# Mutations in an antibody Fv against a YCII-related domain-containing protein

Target, a YCII-related domain-containing protein: MKNIFIAVLTYKKSLEEVSKFRPEHLDFLETYYKSGKFIVSGRQTPPEGGIIIANNVTREELESILKEDPFYKNELADFKILEFTPAKYAEEFEKFVK

Starting Fv, with heavy and light chains each numbered sequentially: VH: EVQLVQSGAEVKKPGESLKISCKGSGYDFEDFFIAWVRQMPGKGLEWMGMIDIGYPYARYSPSFQGQVTISADKSITTAYLQWSSLKASDTAMYYCARDSDQGRGGYDYWGQGTLVTVSS VL: DIVMTQTPLSSPVTLGQPASISCRSSQSLLNKYGNTYLSWLQQRPGQPPRLLIYKVSNRFSGVPDRFSGSGAGTDFTLKISRVEAEDVGVYYCMQAKQYPNTFGGGTKVEIK

Here is the predicted structure of the unmutated complex.
């Protein structure tokens, strides 16, 4: 059973300032989608931040990866990591937890 | 089905204002960027600028900065291009395009174009 | 601004024969994340542009496999392996490495 990580990003600059770095942020995400470490990501509703869901990492590895994010590097968001062991999941989600 | 439907052709005089529209449907409008592209008669394509709908935040080519305003209304899934004072040199076809790569140029769906004619 | 230069300006081609279009950028389109944001568009007479190729070589959905893209750095090529009547139009390359995005000047493909 693999642990799932949730990185909760909370913007600390205006949406205008955050938007300037969004293309590079998306390039960063693609790197880790390709390596199989990021499962899903998106903007919060309302748009106060973002969420990245990951597996196939240690907590320490994820902390290091998140420091590569342009949103971290340019001080646009605070990052909080939540970690949990899946207890229940939809059938199609099994590939991320086993 | 993804569609971008633009407002109809316009015939205007120099000095008049104009706002043309691009309505998106068949997808989550605020998750994508909309770019505006000018094509002057018999000429190639010119990138005017784009808007990150979700914020919103507009960027402009230096050639168009201060000449036009790009905006959007998420509640009716519509992006806009507007002039406060048209010039004869604004006569052109104007296209909107969706950027599926969210700022990285995957312009996968295009509107049908809006012909703007500015003459006295 | 990144200048995009296309050659040839016009490419008359015999039906069923190949066509090759070159696009050169004034600087490398490879970004620091290893992505190259170079696209090819087709504009048929009287129609809006449509996407053919994105990220150098990825064919967009519904685009026939006679279209292929290649290249790296500053030099890129669109090839049509066997030109059909429906391929008549103007082809543009476009870079999205940086703002403003910029287009090549276009290459007109026509049947001779």
């Amino acid at each position: 059973m693999k642990n799932i990580f949730i990185a909760v990003l909370t913007y600390k600059k205006s949406l205008e300032e955050v938007s300037k770095f969004r293309p590079e942020h998306l390039d960063f995400l693609e790197t880790y989608y390709k390596s199989g470490k990021f499962i899903v990501s998106g903007r919060q509703t309302p748009p106060e931040g973002g969420i990245i869901i990951a597996n196939n990492v240690t907590r320490e590895e994820l902390e290091s990866i998140l420091k590569e994010d342009p949103f971290y590097k340019n001080e646009l968001a605070d990052f909080k990591i939540l970690e949990f062991t899946p207890a229940k999941y939809a059938e199609e989600f099994e590939k991320f937890v086993k | 089905e993804v569609q971008l439907v633009q407002s109809g052709a316009e015939v205007k005089k120099p000095g008049e204002s104009l706002k043309i529209s691009c309505k998106g449907s068949g997808y989550d409008f605020e998750d994508f960027f909309i770019a505006w592209v000018r094509q002057m008669p018999g000429k190639g394509l010119e990138w005017m600028g784009m808007i990150d709908i979700g914020y919103p935040y507009a960027r402009y080519s230096p050639s168009f900065q201060g000449q036009v305003t790009i905006s959007a209304d998420k509640s009716i899934t519509t992006a806009y291009l507007q002039w406060s004072s048209l010039k004869a040199s604004d006569t052109a076809m104007y296209y909107c395009a969706r950027d599926s790569d969210q700022g990285r140029g995957g312009y996968d769906y295009w509107g049908q174009g809006t012909l703007v004619t500015v003459s006295s | 601004d990144i200048v995009m230069t296309q050659t040839p300006l016009s490419s008359p081609v015999t039906l069923g024969q190949p066509a090759s279009i070159s696009c050169r950028s004034s600087q490398s389109l490879l970004n620091k994340y290893g992505n190259t944001y170079l696209s090819w568009l087709q504009q048929r007479p009287g129609q809006p542009p449509r996407l053919l190729i994105y990220k150098v070589s990825n064919r967009f959905s519904g685009v026939p496999d006679r279209f292929s893209g290649s290249g790296a750095g500053t030099d890129f090529t669109l090839k049509i392996s066997r030109v059909e009547a429906e391929d008549v139009g103007v082809y543009y390359c476009m870079q999205a490495k940086q703002y403003p995005n910029t287009f090549g000047g276009g290459t007109k493909v026509e049947i001779k």

All complexes here are computer models, so every binding outcome is a prediction rather than a measurement.

## Light Asn35Leu

Light Asn35, in CDR-L1, has no assignable contacts because the starting design lacks a reliable placement on the target. The predicted effect of leucine is positive, and this mutant becomes the working design. The Fv now settles into position, with light Leu35 against target Asp27 and Glu30. Leucine probably suits the carbon portions of these acidic helix residues.

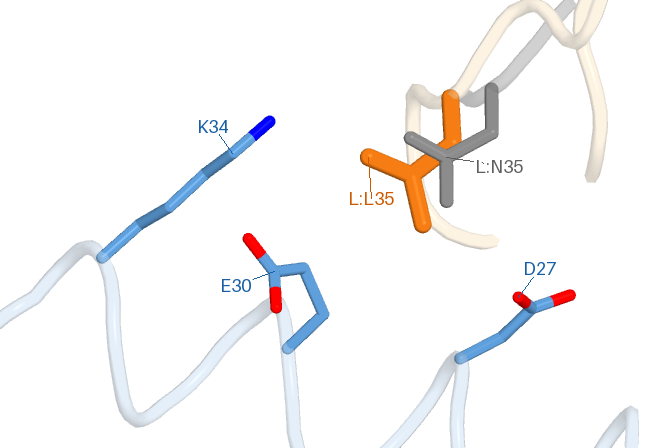
Light Asn35Leu near target Asp27, Glu30 and Lys34, with the old side chain gray, the new one orange and target residues blue. These views use one predicted model apiece and draw its polar contacts as dashes; the discussion ignores those that don't recur across predictions.

## Light Leu35His

Histidine replaces the leucine lying against target Asp27 and Glu30. The predicted effect is strongly negative. The complex loses its defined arrangement, perhaps because a flat, polar ring cannot reproduce leucine's aliphatic contact.

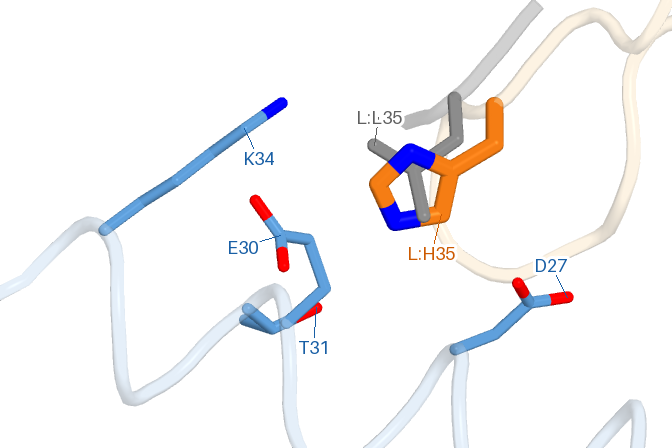
Light Leu35His with target Asp27, Glu30, Thr31 and Lys34.

## Light Leu35Gln

The same leucine, touching target Asp27 and Glu30, becomes glutamine. This has a large negative predicted effect, and the Fv's position is again uncertain. Glutamine is close to leucine in size, which suggests that hydrophobicity matters here.

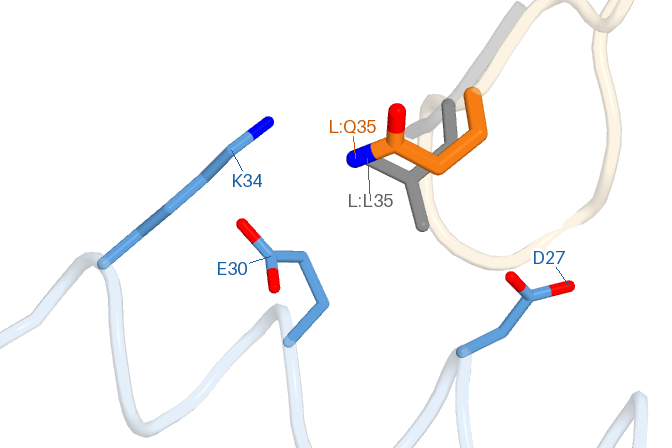
Light Leu35Gln with target Asp27, Glu30 and Lys34.

## Heavy Tyr55Asp

Heavy Tyr55, in CDR-H2, hydrogen-bonds to target Tyr11 and rests against target Leu15, Val18, Ser19 and Arg22. With aspartate, the predicted effect is strongly negative. No dependable complex emerges, and a short, charged side chain is probably a poor cover for this partly hydrophobic patch.

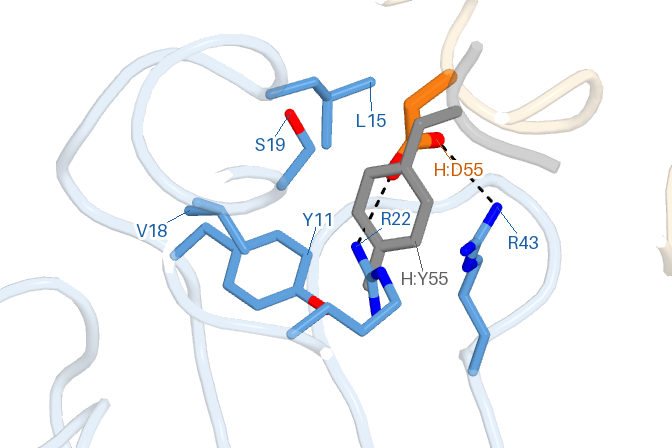
Heavy Tyr55Asp with target Tyr11, Leu15, Val18, Ser19, Arg22 and Arg43.

## Light Lys32His

In CDR-L1, light Lys32 lies against target Glu24 and forms a salt bridge with it, while sitting near the like charge of target Lys73. Histidine has a sharply negative predicted effect. The binding mode becomes unclear, plausibly because a shorter, mostly neutral residue cannot maintain the bridge.

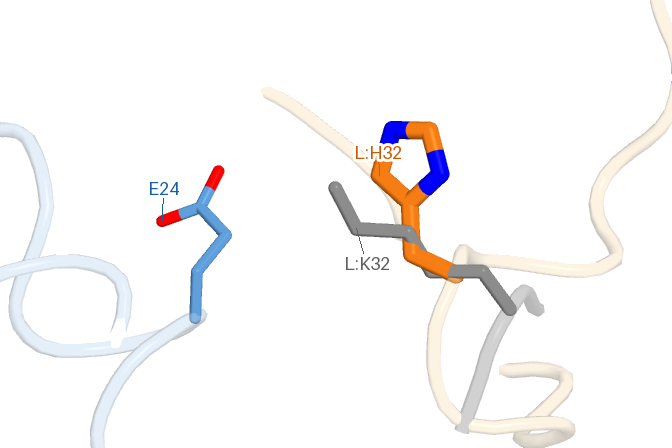
Light Lys32His with target Glu24.

## Heavy Arg104Tyr

Heavy Arg104, in CDR-H3, touches target Pro23 and forms a salt bridge with target Asp27. The predicted effect of tyrosine is strongly negative. The Fv cannot be placed with confidence, and the loss of charge pairing is a likely cause.

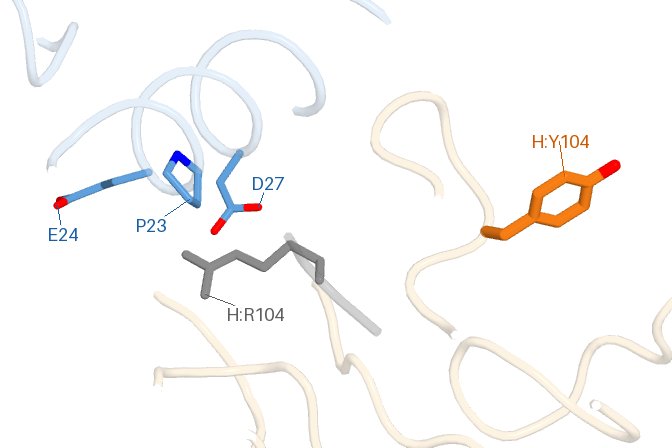
Heavy Arg104Tyr overlaid on the earlier design's pose, with target Pro23, Glu24 and Asp27.

## Heavy Tyr55Met/Gly103Met

Heavy Tyr55 contacts target Tyr11, Leu15, Val18, Ser19 and Arg22, whereas heavy Gly103 in CDR-H3 has no consistent partner. Changing both to methionine has a positive predicted effect, and both mutations join the working design.

Heavy Met55 meets target Leu15, Ser19 and Arg43, while heavy Met103 makes no lasting contact. Heavy Asp52 gains a salt bridge to target Arg43, and heavy Asp101 pairs with target Arg22 and touches target Leu26. In exchange, heavy Phe33, Gly54 and Tyr57 lose interactions with target Pro23, Arg43 and Lys20, respectively. The new charge pairs may explain the gain, but neither mutation can be credited alone.

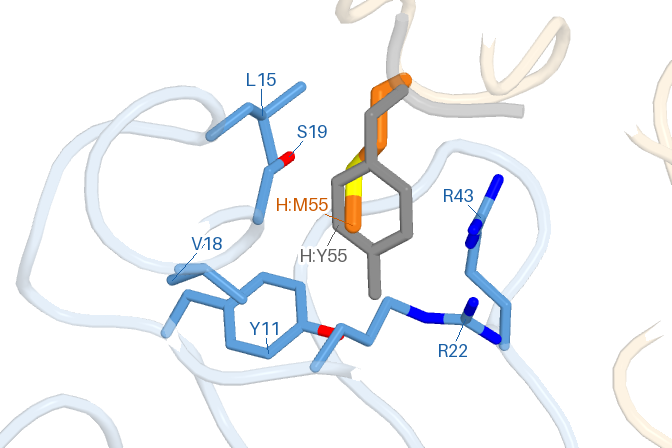
Heavy Tyr55Met with target Tyr11, Leu15, Val18, Ser19, Arg22 and Arg43.

## Light Asn31Ser

Light Asn31, in CDR-L1, hydrogen-bonds to target Asp27. For serine, the predicted effect is large and negative. The complex is no longer well defined, possibly because serine is too short to keep that bond.

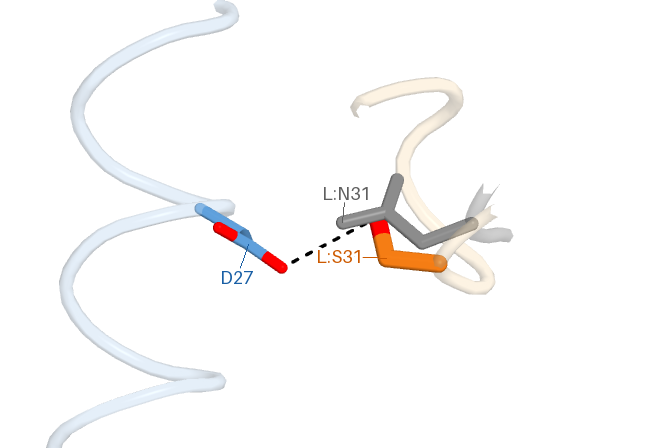
Light Asn31Ser with target Asp27.

## Heavy Met55Phe

Phenylalanine replaces the methionine touching target Leu15, Ser19 and Arg43. The predicted effect is roughly neutral, so the working design keeps methionine. The ring retains those contacts and also reaches target Arg22 and Pro47. Either hydrophobic side chain seems to cover the patch adequately.

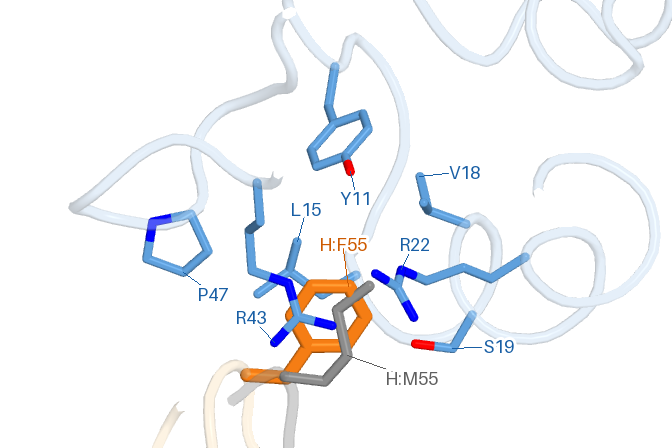
Heavy Met55Phe with target residues including Leu15, Ser19, Arg22, Arg43 and Pro47.

## Heavy Tyr57Ser/light Asn31His

Heavy Tyr57, in CDR-H2, lies against target Glu16 and Ser19, and light Asn31 hydrogen-bonds to target Asp27. Together the mutations have a strongly negative predicted effect and leave the Fv without a settled position. The cause could be the missing aromatic surface, a disrupted hydrogen bond, or both.

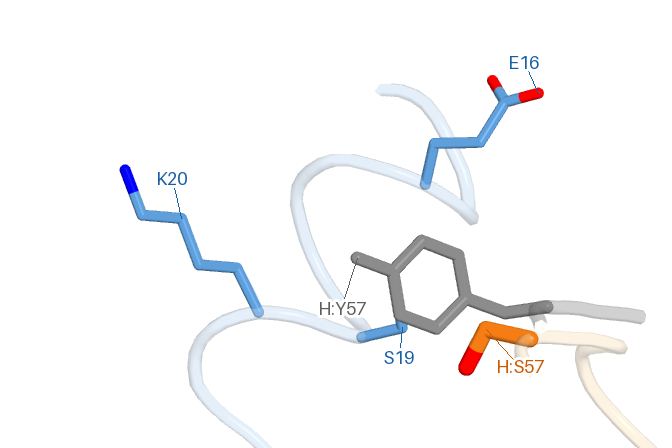
Heavy Tyr57Ser with target Glu16, Ser19 and Lys20.

## Heavy Asp101Tyr

Heavy Asp101, in CDR-H3, forms a salt bridge with target Arg22 and touches target Leu26. Tyrosine's predicted effect is negative. It keeps the leucine contact but not the bridge. The bridges from heavy Asp52 to target Arg43 and from light Lys32 to target Glu24 also disappear. New contacts from heavy Tyr57 and Arg59 to target Lys20 apparently fail to compensate.

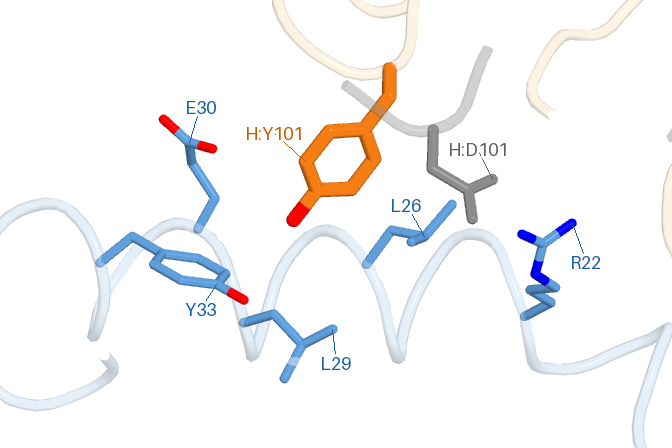
Heavy Asp101Tyr with target Arg22, Leu26, Leu29, Glu30 and Tyr33.

## Heavy Asp31Asn

Heavy Asp31, in CDR-H1, makes no persistent contact with the target. The predicted effect of asparagine is strongly positive, and the mutation enters the working design. The new residue has no steady partner either, although heavy Met55 now reaches target Val18. The contacts do not explain so large a gain.

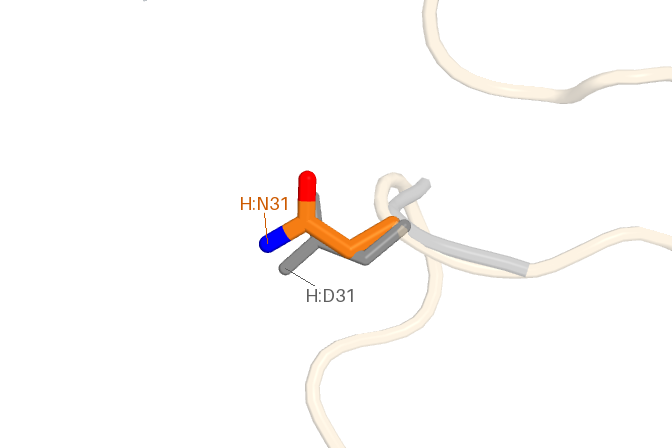
Heavy Asp31Asn, with no target residue near enough to draw.

## Heavy Arg104Tyr in the heavy Asn31 background

In the current working design, heavy Arg104 rests on target Pro23, hydrogen-bonds to its backbone and pairs with target Asp27. Once more, tyrosine has a strongly negative predicted effect. Its ring lies against target Arg22, Pro23 and Leu26 but makes neither polar interaction, and target Arg22 switches its salt bridge from heavy Asp52 to heavy Asp99. Aromatic packing appears unable to replace arginine's charge and hydrogen bonding.

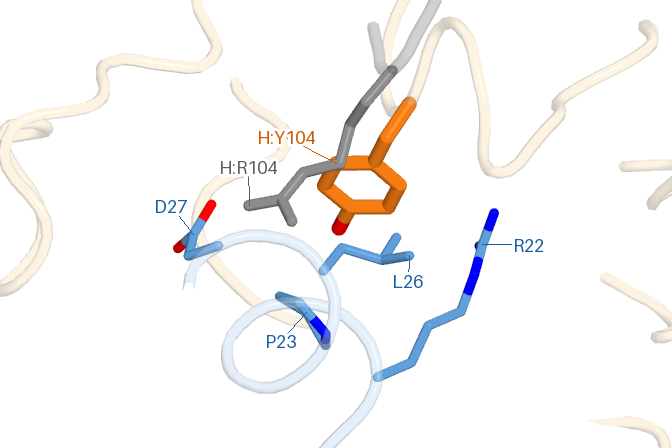
Heavy Arg104Tyr with target Arg22, Pro23, Leu26 and Asp27.

## Heavy Asp52Tyr

From CDR-H2, heavy Asp52 forms salt bridges with target Arg22 and Arg43. The predicted effect of this mutation is sharply negative. Tyrosine touches and hydrogen-bonds to target Arg22, while target Arg43 pairs with heavy Glu30 instead. Heavy Met55 also loses target Leu15 and Val18, so the ring probably both removes a useful charge and disturbs nearby packing.

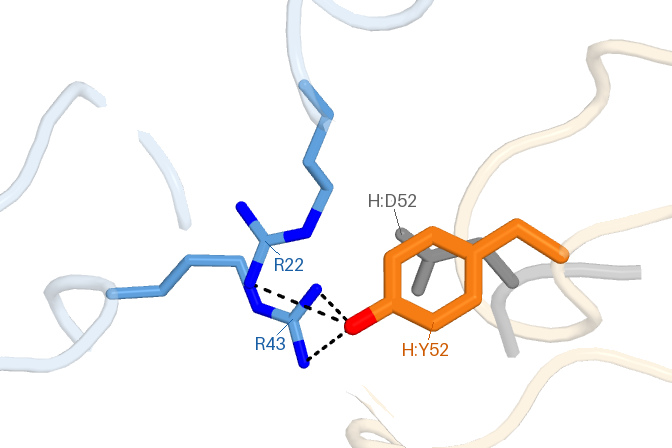
Heavy Asp52Tyr with target Arg22 and Arg43.

## Heavy Met55Glu

Heavy Met55 now sits against target Leu15, Val18 and Arg43. Glutamate brings a large negative predicted effect. It still touches target Leu15 and even forms a salt bridge with target Arg43, but it loses target Val18. As with aspartate earlier, the patch seems to prefer hydrophobic cover to an acid.

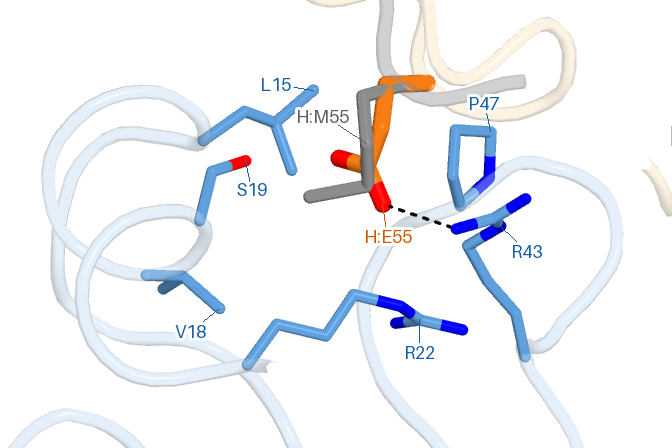
Heavy Met55Glu with target residues including Leu15, Val18 and Arg43.

## Heavy Gly54Ile

Heavy Gly54, in CDR-H2, only grazes target Arg43 and Pro47. With isoleucine the predicted effect is positive, and this mutant becomes the working design. The new side chain packs against both residues, while heavy Met55 gives up target Arg43. Isoleucine likely fills space that glycine leaves empty.

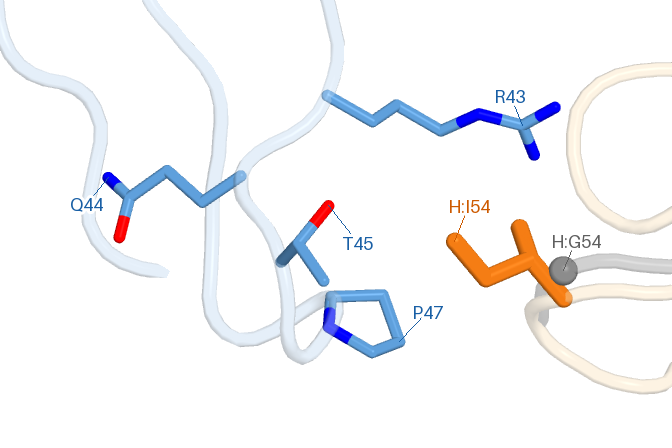
Heavy Gly54Ile with target Arg43, Gln44, Thr45 and Pro47.

## Light Tyr33Asn

Light Tyr33, in CDR-L1, hydrogen-bonds to target Glu24 and lies across target Glu24, Asp27, Phe28 and Thr31. The predicted effect of asparagine is strongly negative. No reliable binding mode remains, probably because the small amide cannot span this stretch of helix.

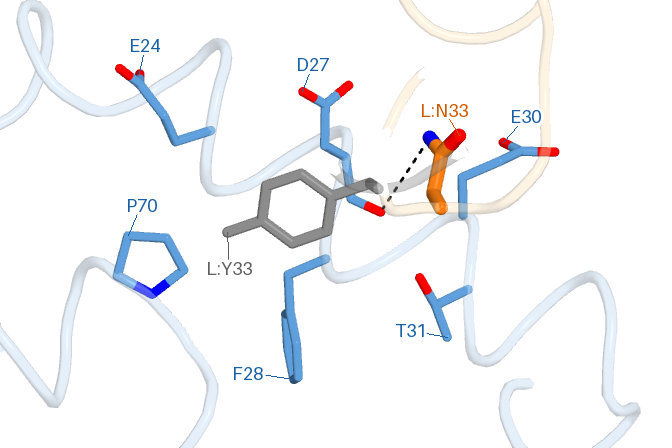
Light Tyr33Asn with target Glu24, Asp27, Phe28, Glu30, Thr31 and Pro70.

## Light Leu35Asn

Light Leu35, against target Asp27 and Glu30, returns to the starting asparagine. The predicted effect is large and negative. Asparagine touches target Glu30 and hydrogen-bonds to target Lys34, but loses target Asp27. Light Tyr33 also loses its hydrogen bond to target Glu24 and its contact with target Thr31, suggesting that leucine helps seat the loop.

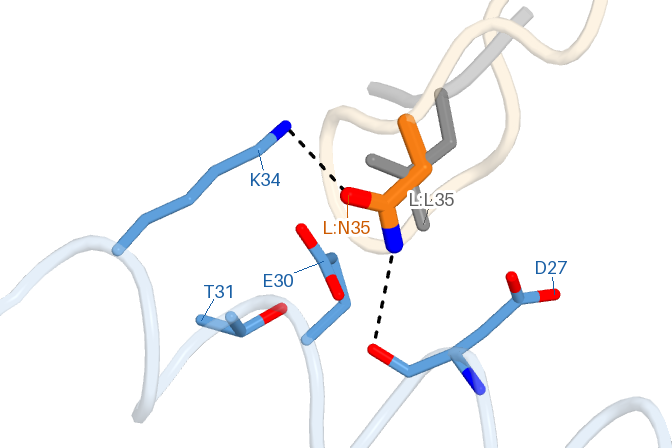
Light Leu35Asn with target Asp27, Glu30, Thr31 and Lys34.

## Heavy Asp31Asn/Gly54Ile/Tyr55Met/Gly103Met with light Asn35Leu

The best design overall combines these mutations: VH: EVQLVQSGAEVKKPGESLKISCKGSGYDFENFFIAWVRQMPGKGLEWMGMIDIIMPYARYSPSFQGQVTISADKSITTAYLQWSSLKASDTAMYYCARDSDQMRGGYDYWGQGTLVTVSS VL: DIVMTQTPLSSPVTLGQPASISCRSSQSLLNKYGLTYLSWLQQRPGQPPRLLIYKVSNRFSGVPDRFSGSGAGTDFTLKISRVEAEDVGVYYCMQAKQYPNTFGGGTKVEIK

Relative to the start, the predicted effect is strongly positive, and the interface is modelled with confidence.

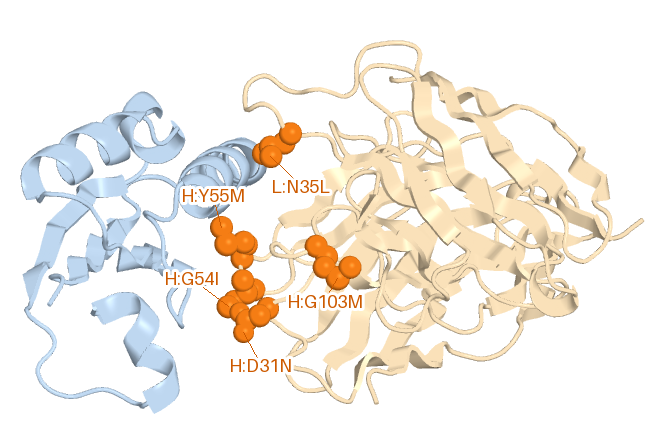
The final complex, with the target pale blue, the binder pale orange and side chains that differ from the start as orange spheres.

## What the target wants from a binder

Around target Leu15, Val18, Arg43 and Pro47, the predictions favor hydrophobic side chains: isoleucine at heavy 54 and methionine or phenylalanine at heavy 55. Nearby, heavy Tyr57 covers target Glu16 and Ser19, and heavy Arg59 hydrogen-bonds to the latter's backbone. Target Arg22 and Arg43 are best met by the acids heavy Asp52 and Asp101.

Along the acidic helix face of target Glu24, Asp27 and Glu30, the predictions favor positive charge at light Lys32 and heavy Arg104, an aromatic ring at light Tyr33 and an aliphatic side chain at light Leu35. Light Asn31 and Tyr37 add hydrogen bonds to target Asp27. Heavy Asn31 is also favored despite lacking a steady contact, while the separate value of heavy Met103 is unknown.

The predictions argue against acids at heavy 55, polar replacements at light 35, smaller residues at light 31 or 33, and trading salt-bridging side chains for aromatic rings.